# Side-chain preferences of a nanobody against a DinB-like protein

A tryptophan set in a loop, near a group of helix-borne histidines, distinguished the site examined on this DinB-like domain-containing protein from Bacteroidota. The binder was a nanobody of 118 residues. All complexes were modelled, and every binding outcome is a prediction drawn from them, not a measurement.

Target sequence: MNLVHAPFYQGYVDLVKGDLEEELKHQISEISVLINNIPEEKWNNRYEKGKWSVAQVMQHCIDTERIMAFRALSLARGESAALPGFSENDYAAASEYSRQDKAKMAEEFYHLRKSHLSLFQSMPEKILKKEGEADGHAISISSLWYIIAGHWKHHQKVLKERYF

Starting nanobody: EVQLLESGGGEVQPGGSLRLSCAASGFTFSSYDMHWYRQAPGKQREWVSTINKKGKIYYAESVKGRFTISRDNAKNTLYLQMSSLRAEDTAVYYCARPDDDFEEIFVWGQGTLVTVKP

The two are predicted to dock like this:
Amino acid sequence: MNLVHAPFYQGYVDLVKGDLEEELKHQISEISVLINNIPEEKWNNRYEKGKWSVAQVMQHCIDTERIMAFRALSLARGESAALPGFSENDYAAASEYSRQDKAKMAEEFYHLRKSHLSLFQSMPEKILKKEGEADGHAISISSLWYIIAGHWKHHQKVLKERYF
Amino acid sequence: EVQLLESGGGEVQPGGSLRLSCAASGFTFSSYDMHWYRQAPGKQREWVSTINKKGKIYYAESVKGRFTISRDNAKNTLYLQMSSLRAEDTAVYYCARPDDDFEEIFVWGQGTLVTVKP
């Protein structure tokens, strides 16, 4: 499938090597297991001063999925206006008021992905090829779904390599 | 300490040219993709151009054919050669590199102002 996205997303897109739908489904259990296996004492740890905590990284992944799926929904429904970007650092900082424990965040992810998988499955190839503009970049609906899957894969690697 | 220091901004006439530089320090410059962004008054920050660590180059449609991004890994410097400048190119220009852990989150320079006079 021909993907349209900003150059900096290529690293995420490339991590999705197999079938996209199968990856999105597989991540439901894979990510739930990952979150539940993070030791409680590490949940608020940072591997270095100025880096995000494990909890912030997890919340960032959830926030990013919500935003990318919203963009996919918007474009699929015919929205022609350029969609805004967001400040990841501001979102991570602002989420301190709502930070949930591990179990609640795993539950949030489970329901979020189940809903998004249904949305993805409702989109035929003609819809997945539609393009729009988000955060100043041309982007296809298919790319948004690849970015969701690849972004999670990327951060699983970051957690394993840097935090554990 | 990671630092990105832009320079070369200033006032120019329409049709004019400027060359922006971004001096990088505190990291292995050749190992990172590098980006130029700009922010016009009252607008959101807008992507301009990227040169990846392998040297592949990308441009926003609005600047294609007028701007040239380059890097000198020996001098740890990123460049943006701007030509055929228009009023809508007036903005603060920022260089950026990806965060160590996130491709879409950047370490930003302080910016350099480019003003294209009417």
């Amino acid at each position: 499938m021909n993907l349209v996205h900003a150059p900096f997303y290529q690293g995420y897109v490339d991590l999705v090597k197999g079938d996209l739908e199968e990856e999105l489904k597989h991540q439901i259990s894979e990510i739930s297991v990952l979150i539940n296996n993070i030791p409680e004492e590490k949940w608020n740890n940072r591997y270095e001063k100025g880096k995000w905590s494990v909890a912030q990284v997890m919340q960032h992944c959830i926030d990013t999925e919500r935003i990318m799926a919203f963009r996919a929904l918007s474009l699929a429904r015919g929205e022609s206006a350029a969609l805004p970007g967001f400040s990841e650092n501001d979102y991570a900082a602002a989420s301190e008021y709502s930070r949930q424990d591990k179990a609640k965040m795993a539950e949030e992810f489970y329901h979020l992905r189940k809903s998004h998988l249904s949305l993805f499955q409702s989109m035929p190839e003609k819809i997945l090829k539609k393009e729009g503009e988000a955060d100043g970049h041309a982007i296809s609906i298919s790319s948004l779904w690849y970015i969701i899957a690849g972004h999670w894969k990327h951060h699983q690697k970051v957690l394993k390599e840097r935090y554990f | 300490e990671v630092q990105l220091l832009e320079s070369g901004g200033g006032e120019v006439q329409p049709g004019g040219s400027l060359r922006l530089s971004c001096a990088a320090s505190g990291f292995t410059f050749s190992s990172y993709d590098m980006h130029w962004y700009r922010q016009a008054p009252g607008k959101q920050r807008e992507w301009v151009s990227t040169i990846n660590k392998k040297g592949k180059i990308y441009y926003a449609e609005s600047v294609k054919g007028r701007f040239t991004i380059s890097r000198d890994n020996a001098k740890n410097t990123l460049y943006l050669q701007m030509s055929s400048l228009r009023a809508e190119d007036t903005a603060v220009y920022y260089c950026a590199r990806p965060d160590d852990d996130f491709e879409e989150i950047f370490v930003w320079g302080q910016g350099t102002l480019v003003t294209v006079k009417p």

Residues are numbered sequentially along each chain, not by an antibody scheme. Each trial mutated the baseline, the best design up to that point, and was compared with it.

## The acidic stretch of CDR3 and its surroundings

In the starting model, the nanobody's third hypervariable loop, CDR3, made most of the contacts through the stretch from Asp100 to Phe106. Its framework residue Trp47 joined Thr50 and Tyr58 of CDR2 in a second patch around target Pro7.

Trial 1, E104T, amounted to a predicted downgrade in binding. Binder Glu104 had rested against target Phe8 and Tyr12 and hydrogen-bonded to Tyr12, His60 and His151, despite the like charge of target Glu88 nearby. The variant could not be placed reliably. Threonine was probably too short to reach these polar partners, and Glu104 was kept.

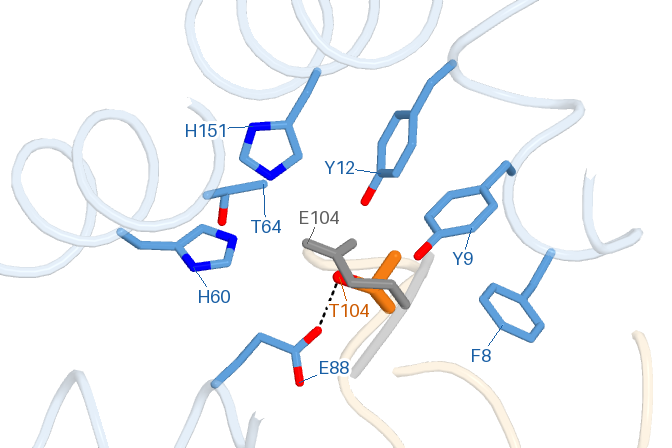
E104T is shown with the old side chain in gray, the new one in orange, and target residues including Phe8, Tyr12, His60 and His151 in blue. The close-ups each come from a single predicted structure, whose polar contacts are dashed; only those that persist from model to model count as bonds in the text.

With D101E in trial 2, predicted binding went down. Binder Asp101 had formed a salt bridge with target Arg162, a hydrogen bond to Tyr47 and a backbone hydrogen bond to His154, while lying against Tyr47 and Val158. Glutamate preserved the charge but gave no dependable complex, suggesting that a single extra methylene put the carboxylate out of position. Aspartate remained.

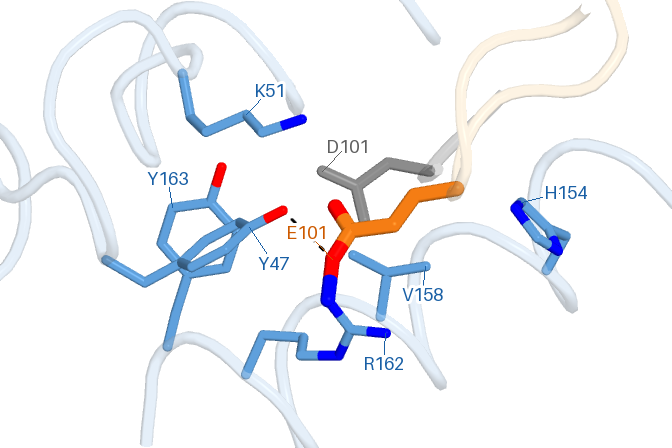
D101E is shown with target Tyr47, His154, Val158 and Arg162.

Trial 3 combined E103R and E104P, and there was reason to expect weaker binding. Binder Glu103 had touched target Tyr12 and made a backbone hydrogen bond to it, alongside the Glu104 network. The variant's position was uncertain, and it was set aside. Either the charge reversal or proline's constraint on the backbone could have disturbed the loop.

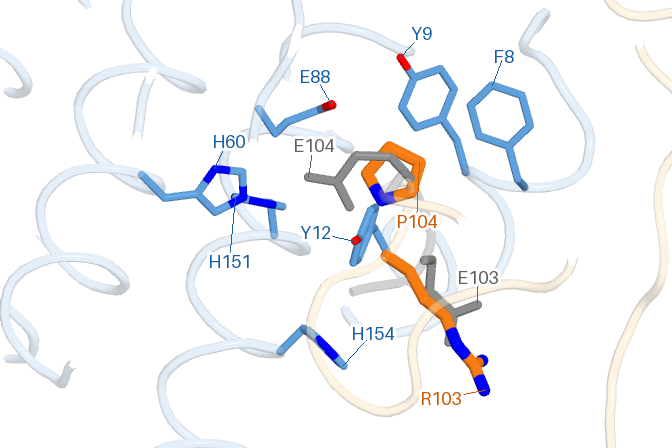
E103R and E104P are shown near target Phe8, Tyr12, His151 and His154.

The pair E104Q and I105Y in trial 4 was a step down in modelled binding. Binder Ile105 had lain against target Trp52 and Glu88, but no trustworthy contacts could be assigned after mutation. Glutamine removed a charge while keeping the side chain's length, and tyrosine added bulk. Their effects could not be separated, and neither was retained.

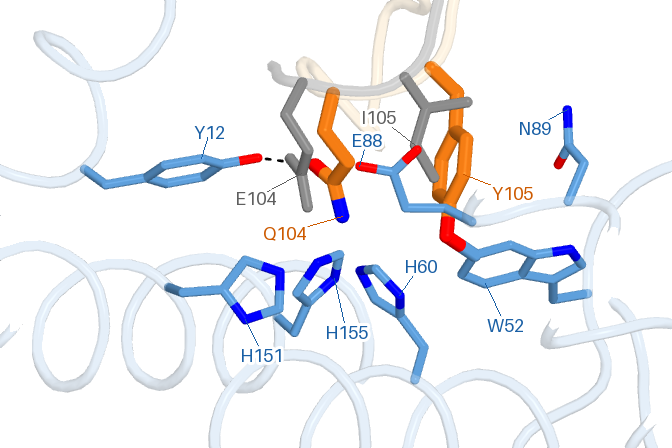
E104Q and I105Y are shown with target Tyr12, Trp52, His60 and Glu88.

When trial 5 introduced Y58M and D101W, computed binding fell. Binder Tyr58 had contacted target Pro7, and Asp101 had paired with target Arg162, as tryptophan cannot do through a salt bridge. Loss of that pairing was plausible as a cause, although the unsettled model left the part played by methionine open. The baseline stood.

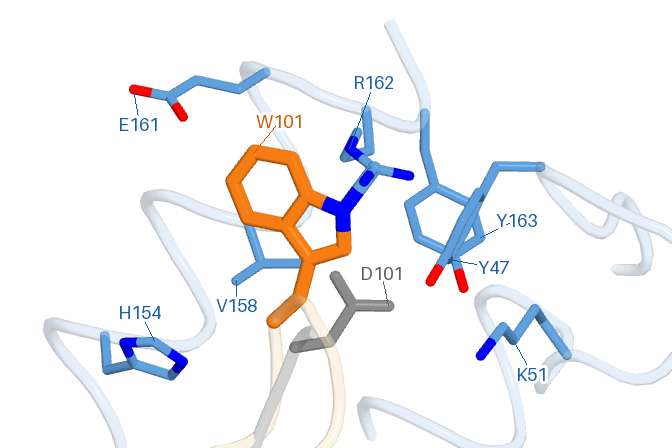
D101W is shown among target Tyr47, His154, Val158 and Arg162.

Trial 6 tested E104P alone, which was expected to weaken binding. Proline offered nothing to replace the glutamate's hydrogen bonds to target Tyr12, His60 and His151, and no convincing arrangement emerged. It was thus unfavorable even without the arginine of trial 3, and the starting design remained the baseline.

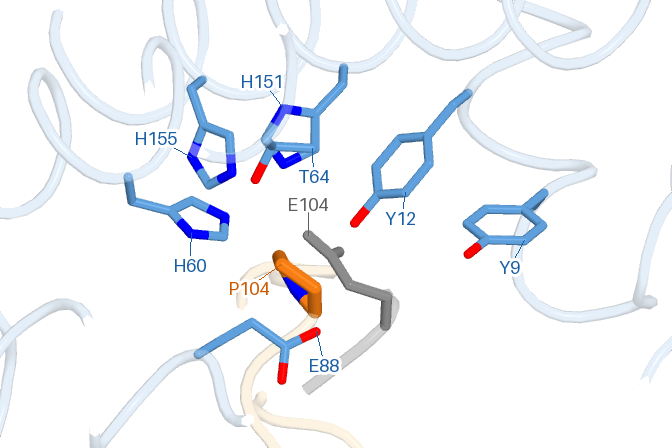
E104P is shown beside target Tyr12, His60, Glu88 and His151.

## The surface around Trp52 and the histidines

Trial 7, F102T, represented a large upgrade in predicted binding. Binder Phe102 had pressed against target Trp52, His60 and His155, whereas threonine touched only His155. Binder Glu104 also lost its hydrogen bond to target His60. These losses did not explain the gain, though a small polar residue may have fitted beside the histidines with less crowding than a phenyl ring. F102T entered the baseline.

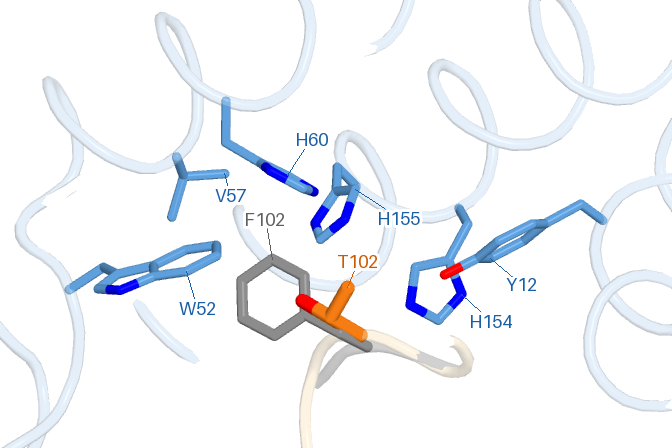
F102T is shown with target Trp52, His60, His154 and His155.

With Y58V and E104M in trial 8, predicted binding dropped sharply. Valine removed the ring that had met target Pro7, and methionine, although similar to glutamate in length, was a poor substitute in hydrogen bonds to target Tyr12 and His151. The nanobody took up no well-defined position. Either change may have contributed, and both were discarded.

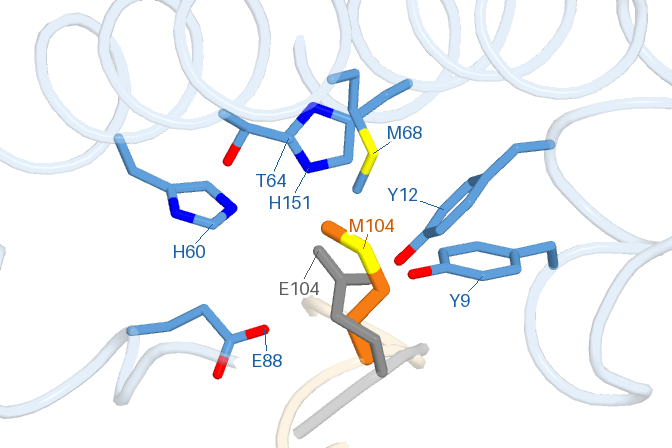
E104M is shown among target Tyr12, His60, Glu88 and His151.

Trial 9 paired D100I with E104D, giving grounds to expect much weaker binding. In the baseline, binder Asp100 made a salt bridge with target Lys51 and a backbone hydrogen bond to Arg162. Isoleucine could not keep the salt bridge, while aspartate shortened the reach of the acid at 104. No reliable complex was obtained to distinguish these explanations, and the baseline was unchanged.

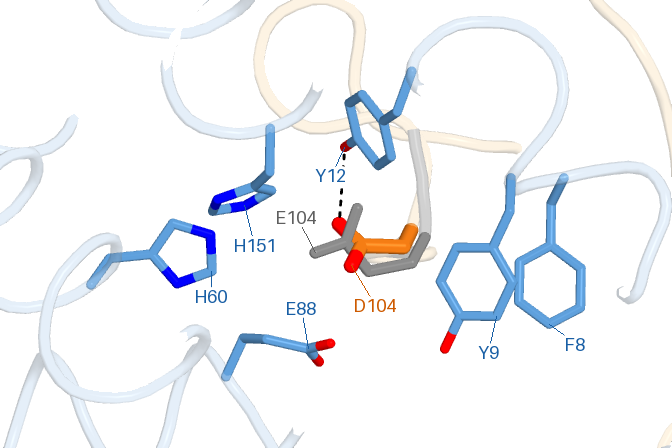
E104D is shown near target Phe8, Tyr12, Glu88 and His151.

I105S, in trial 10, counted as a severe downgrade in computed binding. Isoleucine had supplied a nonpolar surface against target Trp52 and Glu88, and with serine the binding geometry became uncertain. Because the mutation stood alone, it suggested that the position needed hydrophobic bulk beside the target's indole ring. Isoleucine was retained.

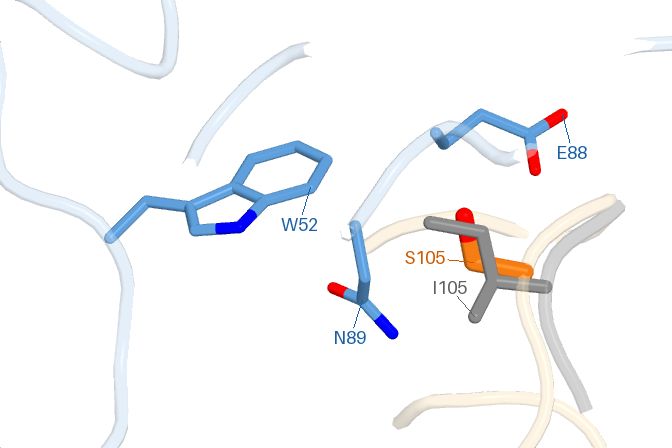
I105S is shown with target Trp52, Glu88 and Asn89.

## The patch around Pro7

With Y32F and Y58W in trial 11, modelled binding went up. Binder position 32, in CDR1, had no persistent contact with the target as either residue. Position 58 met target Pro7 both before and after, and the broader tryptophan ring may have covered the proline better. An indirect effect of Y32F could not be excluded, however. Both mutations joined F102T in the baseline.

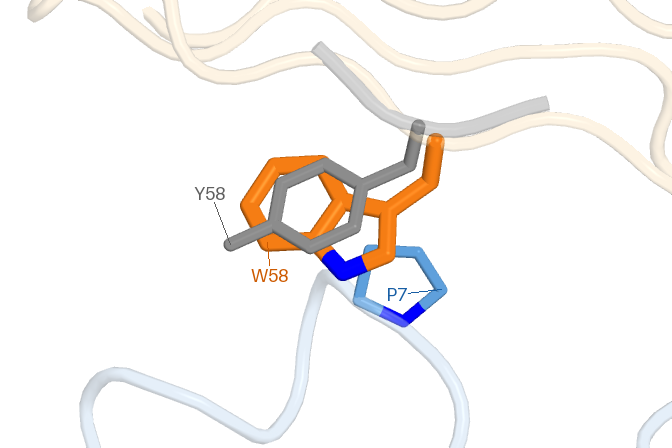
Y58W is shown beside target Pro7.

Trial 12 introduced T50L, and binding was expected to be far weaker. Threonine and leucine both contacted target Pro7, so the contacts did not account for the difference. The larger side chain may have crowded a patch already shared with binder Trp47 and Trp58. Thr50 stayed.

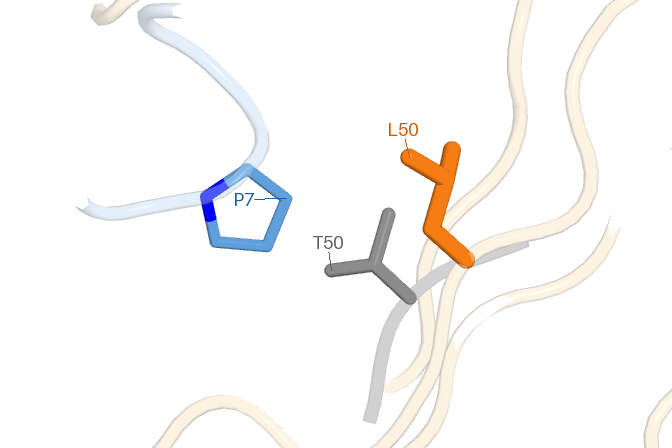
T50L is shown next to target Pro7.

## CDR3 along Tyr12 and His154

Trial 13, D101A with the reversion T102F, amounted to a large predicted downgrade. Alanine removed the carboxylate that had engaged target Tyr47 and Arg162, and phenylalanine replaced the threonine that had touched target His155. The variant had no credible placement and was dropped. Trial 7 made phenylalanine a likely contributor, but the cost of alanine was not isolated.

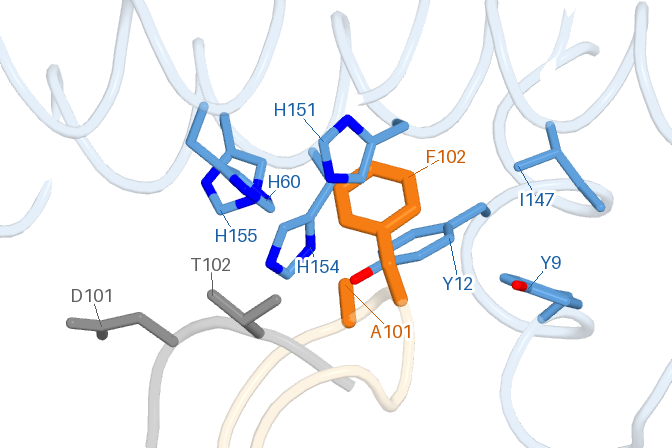
The D101A and T102F variant is laid onto the earlier design's pose, with target Tyr12, His60, His154 and His155.

When trial 14 brought in E103Y and I105L, predicted binding rose. Binder Tyr103 kept the packing and backbone hydrogen bond with target Tyr12 and extended to Gly11 and His154. Leucine, like isoleucine, lay against target Trp52 and Glu88. Elsewhere, binder Glu104 came to rest against target Glu88 and lost its hydrogen bond to His151, while binder Thr102 left target His155. The wider aromatic contact was a plausible source of the gain, but neither mutation was tested alone. Both were carried forward.

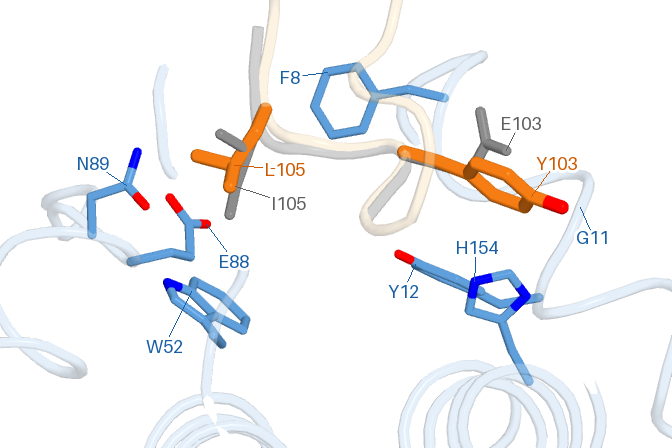
E103Y and I105L are shown with target Gly11, Tyr12, Trp52, Glu88 and His154.

For D101R and Y103N in trial 15, there was reason to expect much weaker binding. Arginine put a positive charge where aspartate had paired with target Arg162, and asparagine lacked the ring that had spanned target Gly11, Tyr12 and His154. Repulsion and lost packing were both possible, but the complex was too uncertain to show either. Neither mutation was adopted.

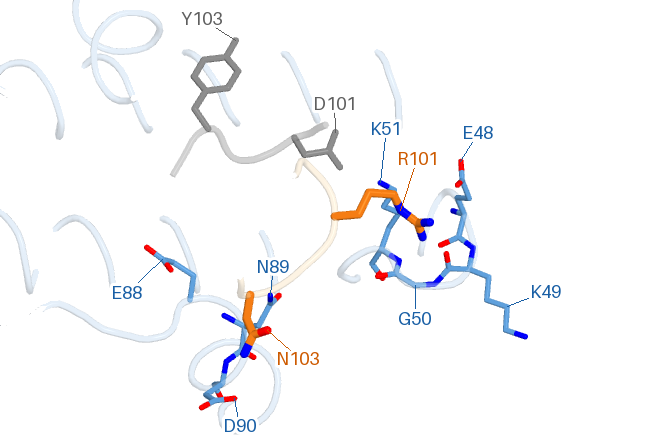
The D101R and Y103N variant is laid onto the earlier design's pose, with target Lys49, Lys51, Glu88 and Asp90.

Trial 16, Y103A with E104L, was a steep step down in modelled binding. Alanine removed the aromatic surface, and leucine could not reproduce the glutamate's hydrogen bond to target Tyr12. No dependable binding mode remained. Any relief from removing a negative charge near target Glu88 was apparently outweighed, and the baseline held.

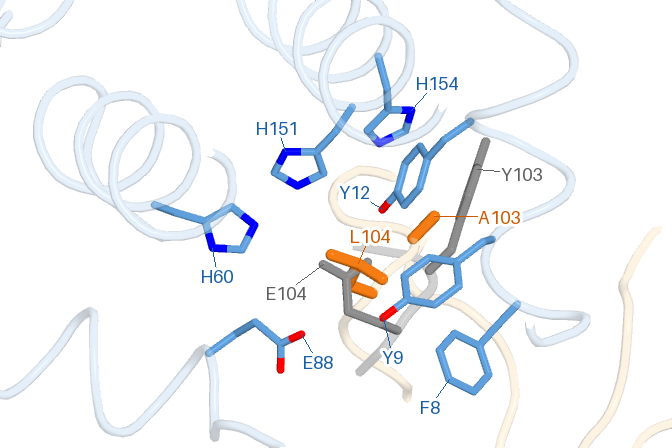
Y103A and E104L are shown near target Phe8, Tyr12, Glu88 and His154.

## The interface as a whole

The best design carried Y32F, Y58W, F102T, E103Y and I105L. It was predicted to bind far better than the start, and its interface was modelled with confidence.

Final nanobody: EVQLLESGGGEVQPGGSLRLSCAASGFTFSSFDMHWYRQAPGKQREWVSTINKKGKIWYAESVKGRFTISRDNAKNTLYLQMSSLRAEDTAVYYCARPDDDTYELFVWGQGTLVTVKP

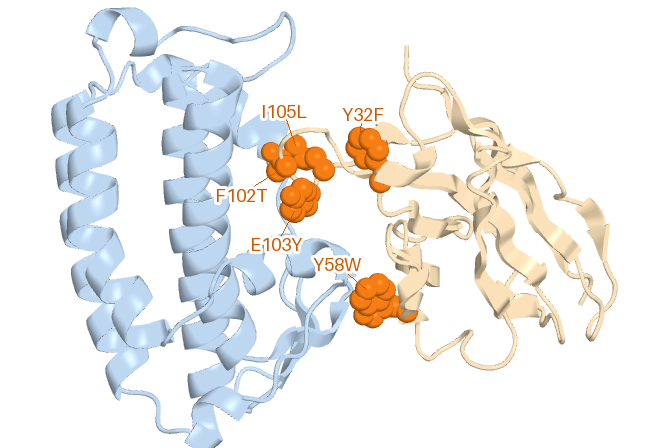
The final complex is shown with the target in pale blue, the binder in pale orange, and side chains that differ from the start as orange spheres.

The predictions favored an interface carried by CDR3, with acids of particular lengths. Binder Asp101 suited target Tyr47 and Arg162, where even glutamate did worse, and binder Glu104 suited target Phe8 and Tyr12. Every variant that replaced either acid fell behind, although many carried a second mutation. Binder Asp100, paired with target Lys51, was never varied alone.

Around these acids, the models preferred threonine to phenylalanine at 102 and an aliphatic residue at 105 against target Trp52. Tyrosine at 103 was favored in company with Leu105. At target Pro7, the preferred binder residues were a compact Thr50 and an aromatic at 58, with tryptophan supported only alongside Y32F. Binder Trp47 and Phe106 provided further packing but went untested. The changes to avoid, on these predictions, were altering the charge or reach of Asp101 or Glu104, adding hydrophobic bulk at 50 or 102, and placing a small polar residue at 105.